The target is an L,D-TPase catalytic domain-containing protein from Sphingobacterium.

Target sequence: MSQQIEDHLPYIQILLLAIKEEDILEVYLRKAASAGYMLAAQLPILTRSGKLGPKRQEGDLQVPEGLYRINRFNPKSKYHLSLGLDYPNAYDQEKGYTGSDIFIHGGTETKGCLPLGDDGIEFLYGLAEIARKNGQKAIPVYIFPFRYSNCNWQQFAASRDLETQTHWNYLADIWQEVQAGINGSL

Starting minibinder: MFLNFFGDDATEEDREDYVRFMRSFLKRYARRRRERRGDDGELRVKLLQMFRRDGKLRAKLYEISDDDDEESVEEEVDENASIEEIVERLLRR

Predicted starting complex, target first:
Amino acid sequence: MSQQIEDHLPYIQILLLAIKEEDILEVYLRKAASAGYMLAAQLPILTRSGKLGPKRQEGDLQVPEGLYRINRFNPKSKYHLSLGLDYPNAYDQEKGYTGSDIFIHGGTETKGCLPLGDDGIEFLYGLAEIARKNGQKAIPVYIFPFRYSNCNWQQFAASRDLETQTHWNYLADIWQEVQAGINGSL
Amino acid sequence: MFLNFFGDDATEEDREDYVRFMRSFLKRYARRRRERRGDDGELRVKLLQMFRRDGKLRAKLYEISDDDDEESVEEEVDENASIEEIVERLLRR
């Protein structure tokens, strides 16, 4: 029993749900593709730049809104650890949105990213590595402006421009999809 | 750091499997955190399990370090209690 290899940990899959209005990132975990997700953690997003609304261009300091996937793991980040997202996604590209370098990371400073502090990113990075090693190559990260189930989001939308309203209508469909995935045994 | 679980529709076996995984993971997390922070006497990582049984909300607390963990007695908890209140009650026993 001298083996100290993390490869012996059990199979898991994770799903991340960030709610910008609440400054929270929720980590959901399941033990099999056929099992329902259970909430594993609620991690504070320590600082957030920008306002509610999607990222549209390089330099706008907005945190993107939509479904993304983790595609980069950096254990030597200047922010302790970081997980890179695939912004812009297909929807963003269709809209012509620009920008790059969106991360979930440690520390507290950000321009459009999701800082969790060093303890928060240590927890998340550890789970994400287990999930990746066990076959989850594209961990989903859902980023929403608010919880669609908890508010009359049309009131938020009424004060925004048409492009934001259109994006938020699209996200309402994505919200329904992720809630079905979390609550169902799909 | 506090970690929250809700197992609304999970079977007892699923919840136990999930908790076993999280306790093992959190022991390693606690070790890495202690190694990063040095020798300043580790803080125990808390894992709060919440679930329903027979229509009642129940909770159990685990306190975890890199070589040890302790679990509270499972208790019925108030639907309106805050996470902080629940944890404080479970720590008092």

All structures and binding outcomes here are computed predictions, with no experiment behind them.

The first design, M22P+S24L, is predicted to fall far short of the starting baseline. In the binder's first helix, Met22 originally rests against target Phe123, while Ser24 has no steady partner. The mutant cannot be placed reliably on the target. Proline probably disrupts the helix, though the two mutations are not separated.

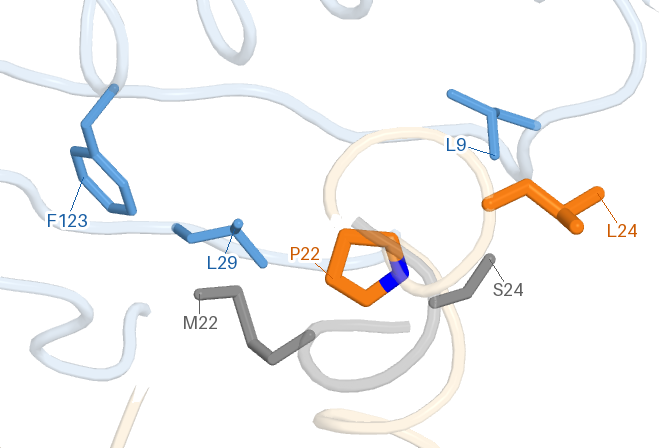
M22P+S24L is overlaid on the earlier pose near target Leu9, Leu29 and Phe123, with old side chains gray, new ones orange and target residues blue. Here and below, any dashes link polar atoms that lie close in one sampled model; only those that persist from model to model count as bonds in the text.

The F6E+L26F mutant looks like a large step backward in predicted binding. In the baseline, the binder's loop residue Phe6 grazes target Met38, and its helical Leu26 sits against target Phe123. No convincing bound arrangement survives. A larger ring at position 26 might crowd Phe123, but the new charge could also contribute.

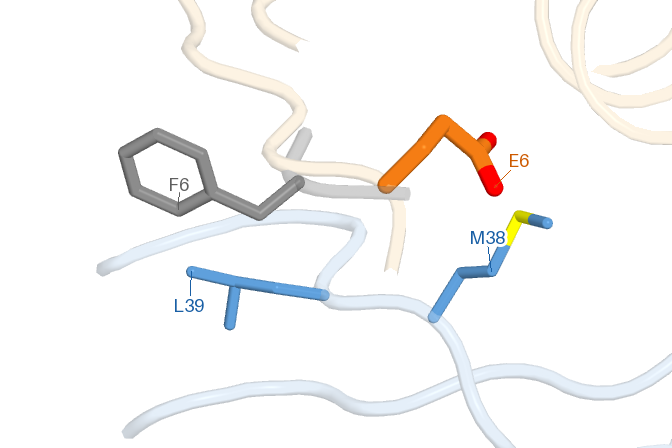
F6E is overlaid on the earlier pose beside target Met38 and Leu39.

Next comes F25L+R28I, which sharply diminishes modelled binding. Binder Phe25 reaches from the first helix to Phe123, Gly126, Leu127 and Ile130 on a target helix, while binder Arg28 only brushes target Glu6 and Ile130. The mutant has no dependable pose, perhaps because leucine cannot cover this hydrophobic patch as a ring does.

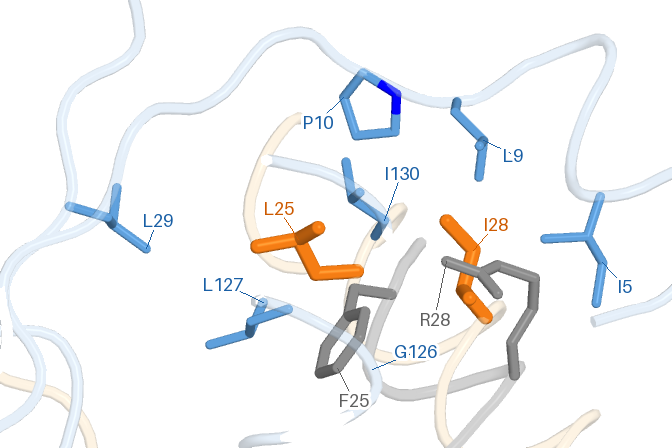
F25L+R28I is shown with target residues including Ile5, Gly126, Leu127 and Ile130.

With R32Y+R37W, predicted binding worsens greatly. The binder's helical Arg32 and Arg37 form salt bridges to target Glu122 and Asp119, respectively, and with both replaced the docking becomes uncertain. Neutral aromatics cannot make those bridges, which suggests that this acidic stretch prefers positive partners.

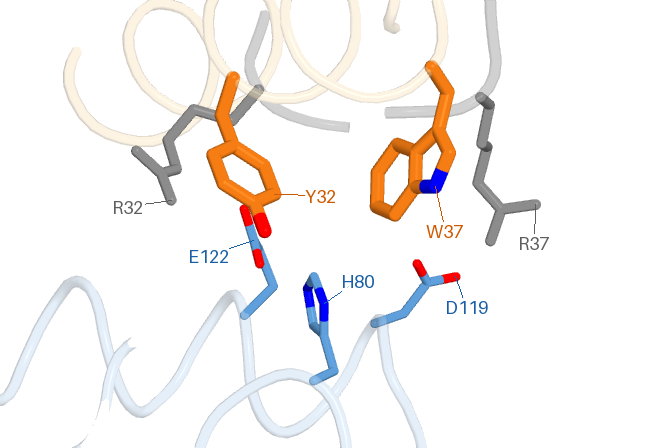
R32Y+R37W is overlaid on the earlier pose near target His80, Asp119 and Glu122.

The pair N4H+R28H underperforms the baseline by a wide predicted margin. On the binder's first strand, Asn4 skims target Leu39 and Ala40, whereas His4 lies against Met38 and Ala40. Binder His28 trades arginine's faint contacts for target Ile5. Elsewhere, binder Arg36 gains target His80 and binder Leu26 loses target Phe123. These shifts do not readily explain so large a drop.

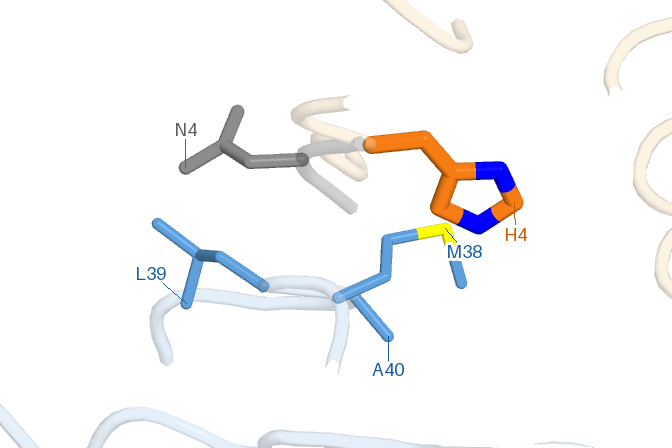
N4H is shown near target Met38, Leu39 and Ala40, with the old binder overlaid on the new pose.

The F5R+F25Y mutant looks like an improvement in the prediction and becomes the baseline. Binder Tyr25 keeps phenylalanine's hydrophobic partners and adds hydrogen bonds to the backbone of target Phe123 and Leu127. On the strand, binder Arg5 gives up Phe5's packing against target Leu39 and just reaches Leu186. Binder Arg36 also picks up target His80. The tyrosine hydroxyl is a plausible source of the gain, although it is not tested alone.

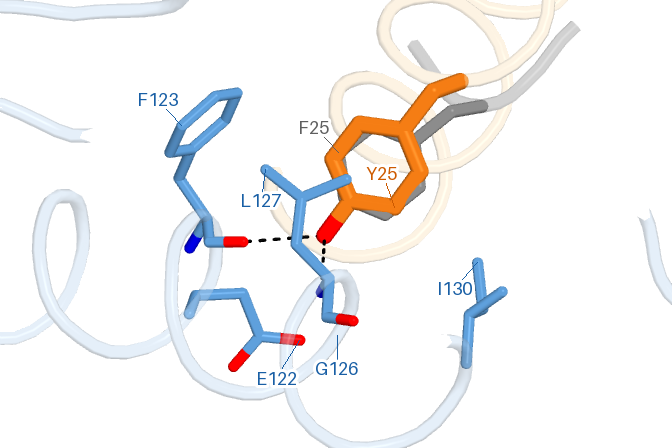
F25Y is shown against target Glu122, Phe123, Gly126, Leu127 and Ile130.

Here N4M is examined: it enhances predicted binding and is carried forward. In this baseline, binder Asn4 hydrogen-bonds to the backbone of target Leu39 and Ala40, while Met4 only lightly touches those residues and Leu29. The benefit may be indirect. Binder Leu3 gains a backbone hydrogen bond with target Ala40, and binder Tyr18 meets target Arg30. Target Lys31 switches its salt bridge from binder Asp17 to Asp14, and binder Phe21 loses target Pro10.

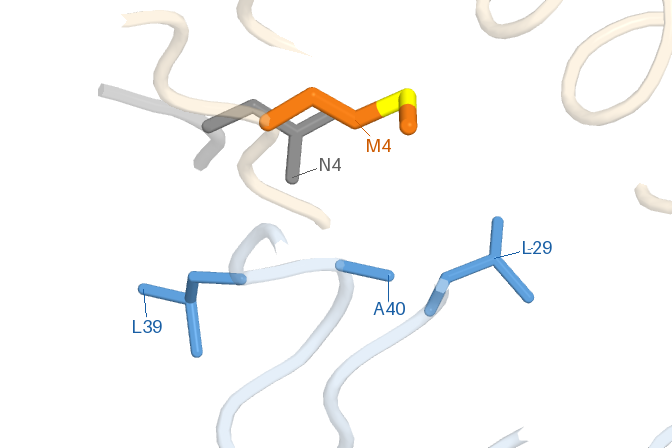
N4M is shown beside target Leu29, Leu39 and Ala40.

For F21M, the computed consequence is weaker binding. Phe21, on the binder's first helix, nestles among target Ile5, Leu9, Ile12, Leu29 and Leu127. Methionine keeps Ile12 and Leu29 and adds Pro10, but loses the rest, and binder Arg52 lets go of target Leu186. A thin, flexible chain probably fills this broad pocket less well than a phenyl ring.

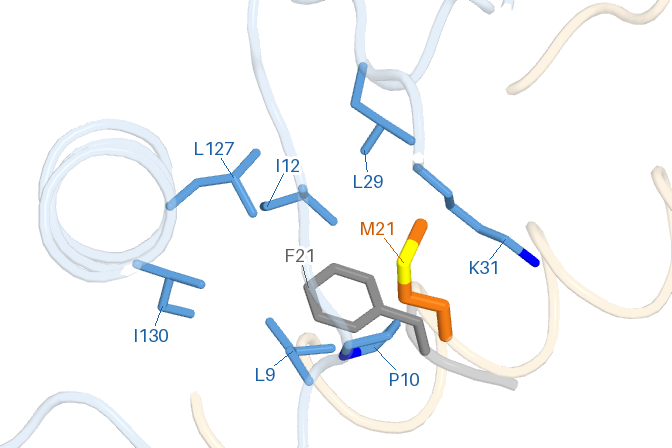
F21M is shown among target residues including Leu9, Pro10, Ile12, Leu29 and Leu127.

The single mutation Y25I stands far below the baseline in predicted binding. Binder Tyr25 supplies both packing and backbone hydrogen bonds along the target helix around Phe123 and Leu127, and the isoleucine design finds no trustworthy pose. Together with the earlier design containing Leu25, this suggests that hydrophobicity alone is insufficient and an aromatic ring is needed.

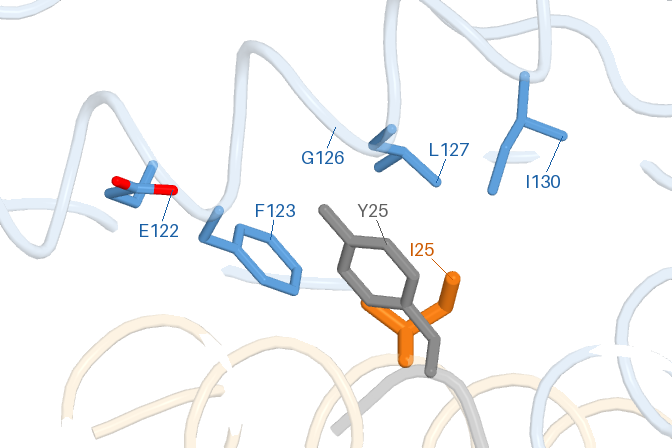
Y25I is shown with target Glu122, Phe123, Gly126, Leu127 and Ile130.

The F6D+V19A mutant looks like a step forward in modelled binding, and both mutations join the baseline. Binder Phe6 now lies against target Met38, which Asp6 only grazes. Neither valine nor alanine at helix position 19 steadily touches the target. Elsewhere, binder Arg5 gains a backbone hydrogen bond with target Leu39 as binder Leu3 loses its own with Ala40, and binder Asp17 engages target Leu9 and Lys31. The binder may be settling differently, but the mutated residues' own contacts do not explain the gain.

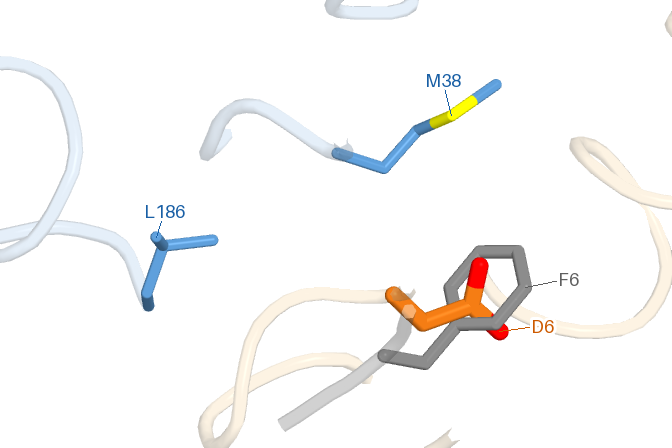
F6D is shown near target Met38 and Leu186.

The next design, D6F+D8E, diminishes expected binding. Restoring binder Phe6 restores packing against target Met38, while loop position 8 has no stable contact with either acid. Binder Asp17 loses target Leu9, and binder Tyr18 gains that leucine but loses its hydrogen bond to target Gly36. Closer contact at position 6 evidently does not guarantee a better interface.

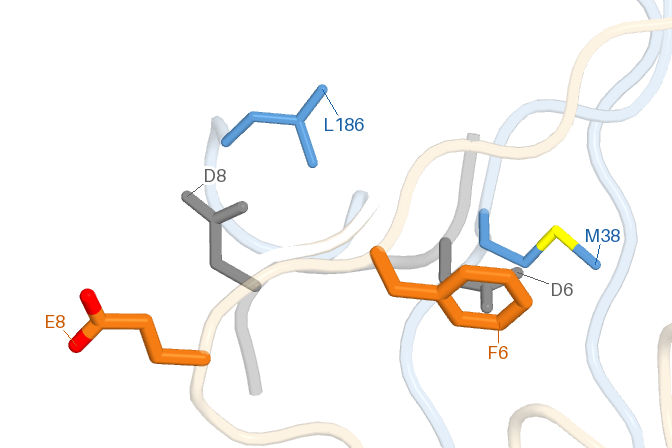
D6F+D8E is shown with target Met38 and Leu186.

Under F21W+R32Y, predicted binding worsens. Binder Trp21 loses target Ile5 but adds Ile130 and Pro10, including a hydrogen bond to the Pro10 backbone. Binder Tyr32 leans on target Glu122, which Arg32 hardly reaches in this baseline. The added contacts do not account for the decline. The indole may be too bulky, or the lost positive charge may matter.

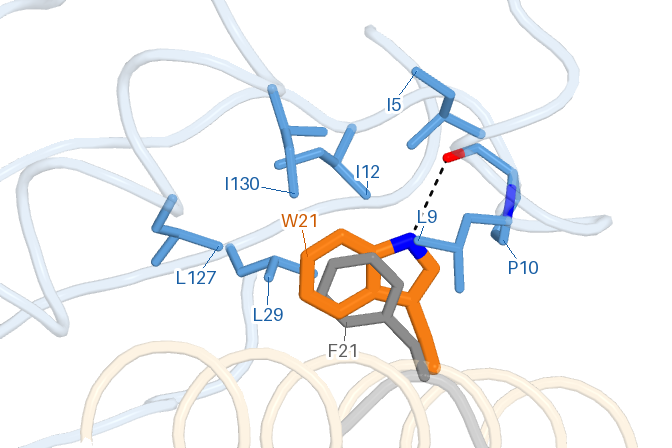
F21W is shown among target residues including Ile5, Pro10, Ile12 and Ile130.

The pair D8S+M22L is computed to underperform the baseline. Binder Leu22 touches target Met38 and Ala40, just as Met22 now does, and binder Ser8 brushes target Asn183 where Asp8 has no steady partner. Binder Arg32 even regains its salt bridge to target Glu122, so the contacts leave this loss unexplained.

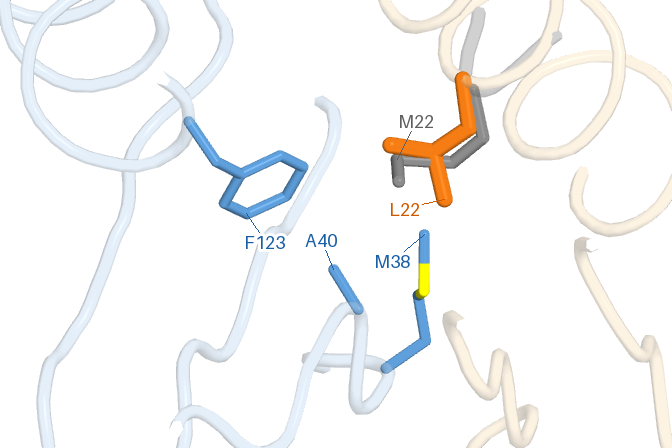
M22L is shown beside target Met38, Ala40 and Phe123.

The D9L+D14S mutant looks like a step backward in the prediction. In the binder's loop, Leu9 contacts target Gly184 where Asp9 meets Ser185. In its helix, Ser14 loses Asp14's salt bridge to target Lys31. Binder Arg20 also loses packing against target His8, and binder Asp17 and Phe21 against target Leu9. The missing charge pair is a reasonable suspect, though either mutation could be responsible.

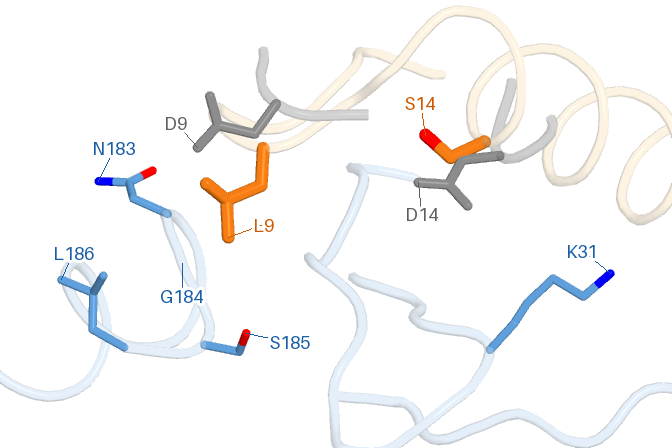
D9L+D14S is shown near target Lys31 and the stretch from Asn183 to Leu186.

Here Y18W is examined, and predicted binding is about unchanged, so the baseline stays. Both rings at this binder helix position lie against target Leu29, Arg30, Lys31 and Met38. Tryptophan drops tyrosine's hydrogen bonds to the backbone of target Lys31 and Gly36, and its larger surface may compensate.

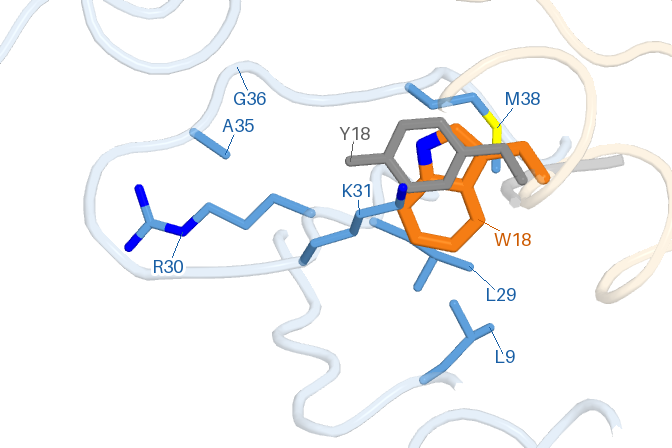
Y18W is shown with target residues including Leu29, Arg30, Lys31, Gly36 and Met38.

The best design overall carries N4M+F5R+F6D+V19A+F25Y. It has a confidently modelled interface and is predicted to bind far better than the start.

Final sequence: MFLMRDGDDATEEDREDYARFMRSYLKRYARRRRERRGDDGELRVKLLQMFRRDGKLRAKLYEISDDDDEESVEEEVDENASIEEIVERLLRR

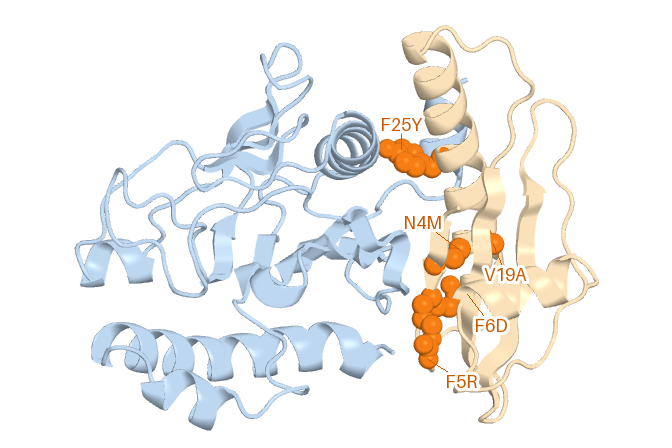
The final complex shows the target in pale blue and the binder in pale orange, with side chains changed from the start as orange spheres.

The predictions favor a binder helix that presents aromatic rings to the target's hydrophobic surface. Binder position 25 does best with tyrosine, which covers target Phe123, Gly126, Leu127 and Ile130 and hydrogen-bonds to the backbone there. Position 21 does best with phenylalanine, among target Ile5, Leu9, Ile12, Leu29 and Leu127. Position 18 accepts tyrosine or tryptophan. Binder Met22 extends the packing to target Met38 and Ala40, and binder Leu26 and Tyr29 to target Phe123.

Complementary charges flank this core in the favored model: binder Asp14 and Asp17 face target Lys31, while binder Arg36 and Arg37 face the acidic patch of target Asp119 and Glu122. On the binder's strand, methionine is preferred to asparagine at position 4, and the backbone at position 5 pairs with target Leu39.

The predictions argue most directly against nonaromatic replacements at binder positions 21 and 25. With less certainty, because the mutations come in pairs, they also discourage proline within the helix, extra bulk at positions 21 and 26, and removal of the flanking charges.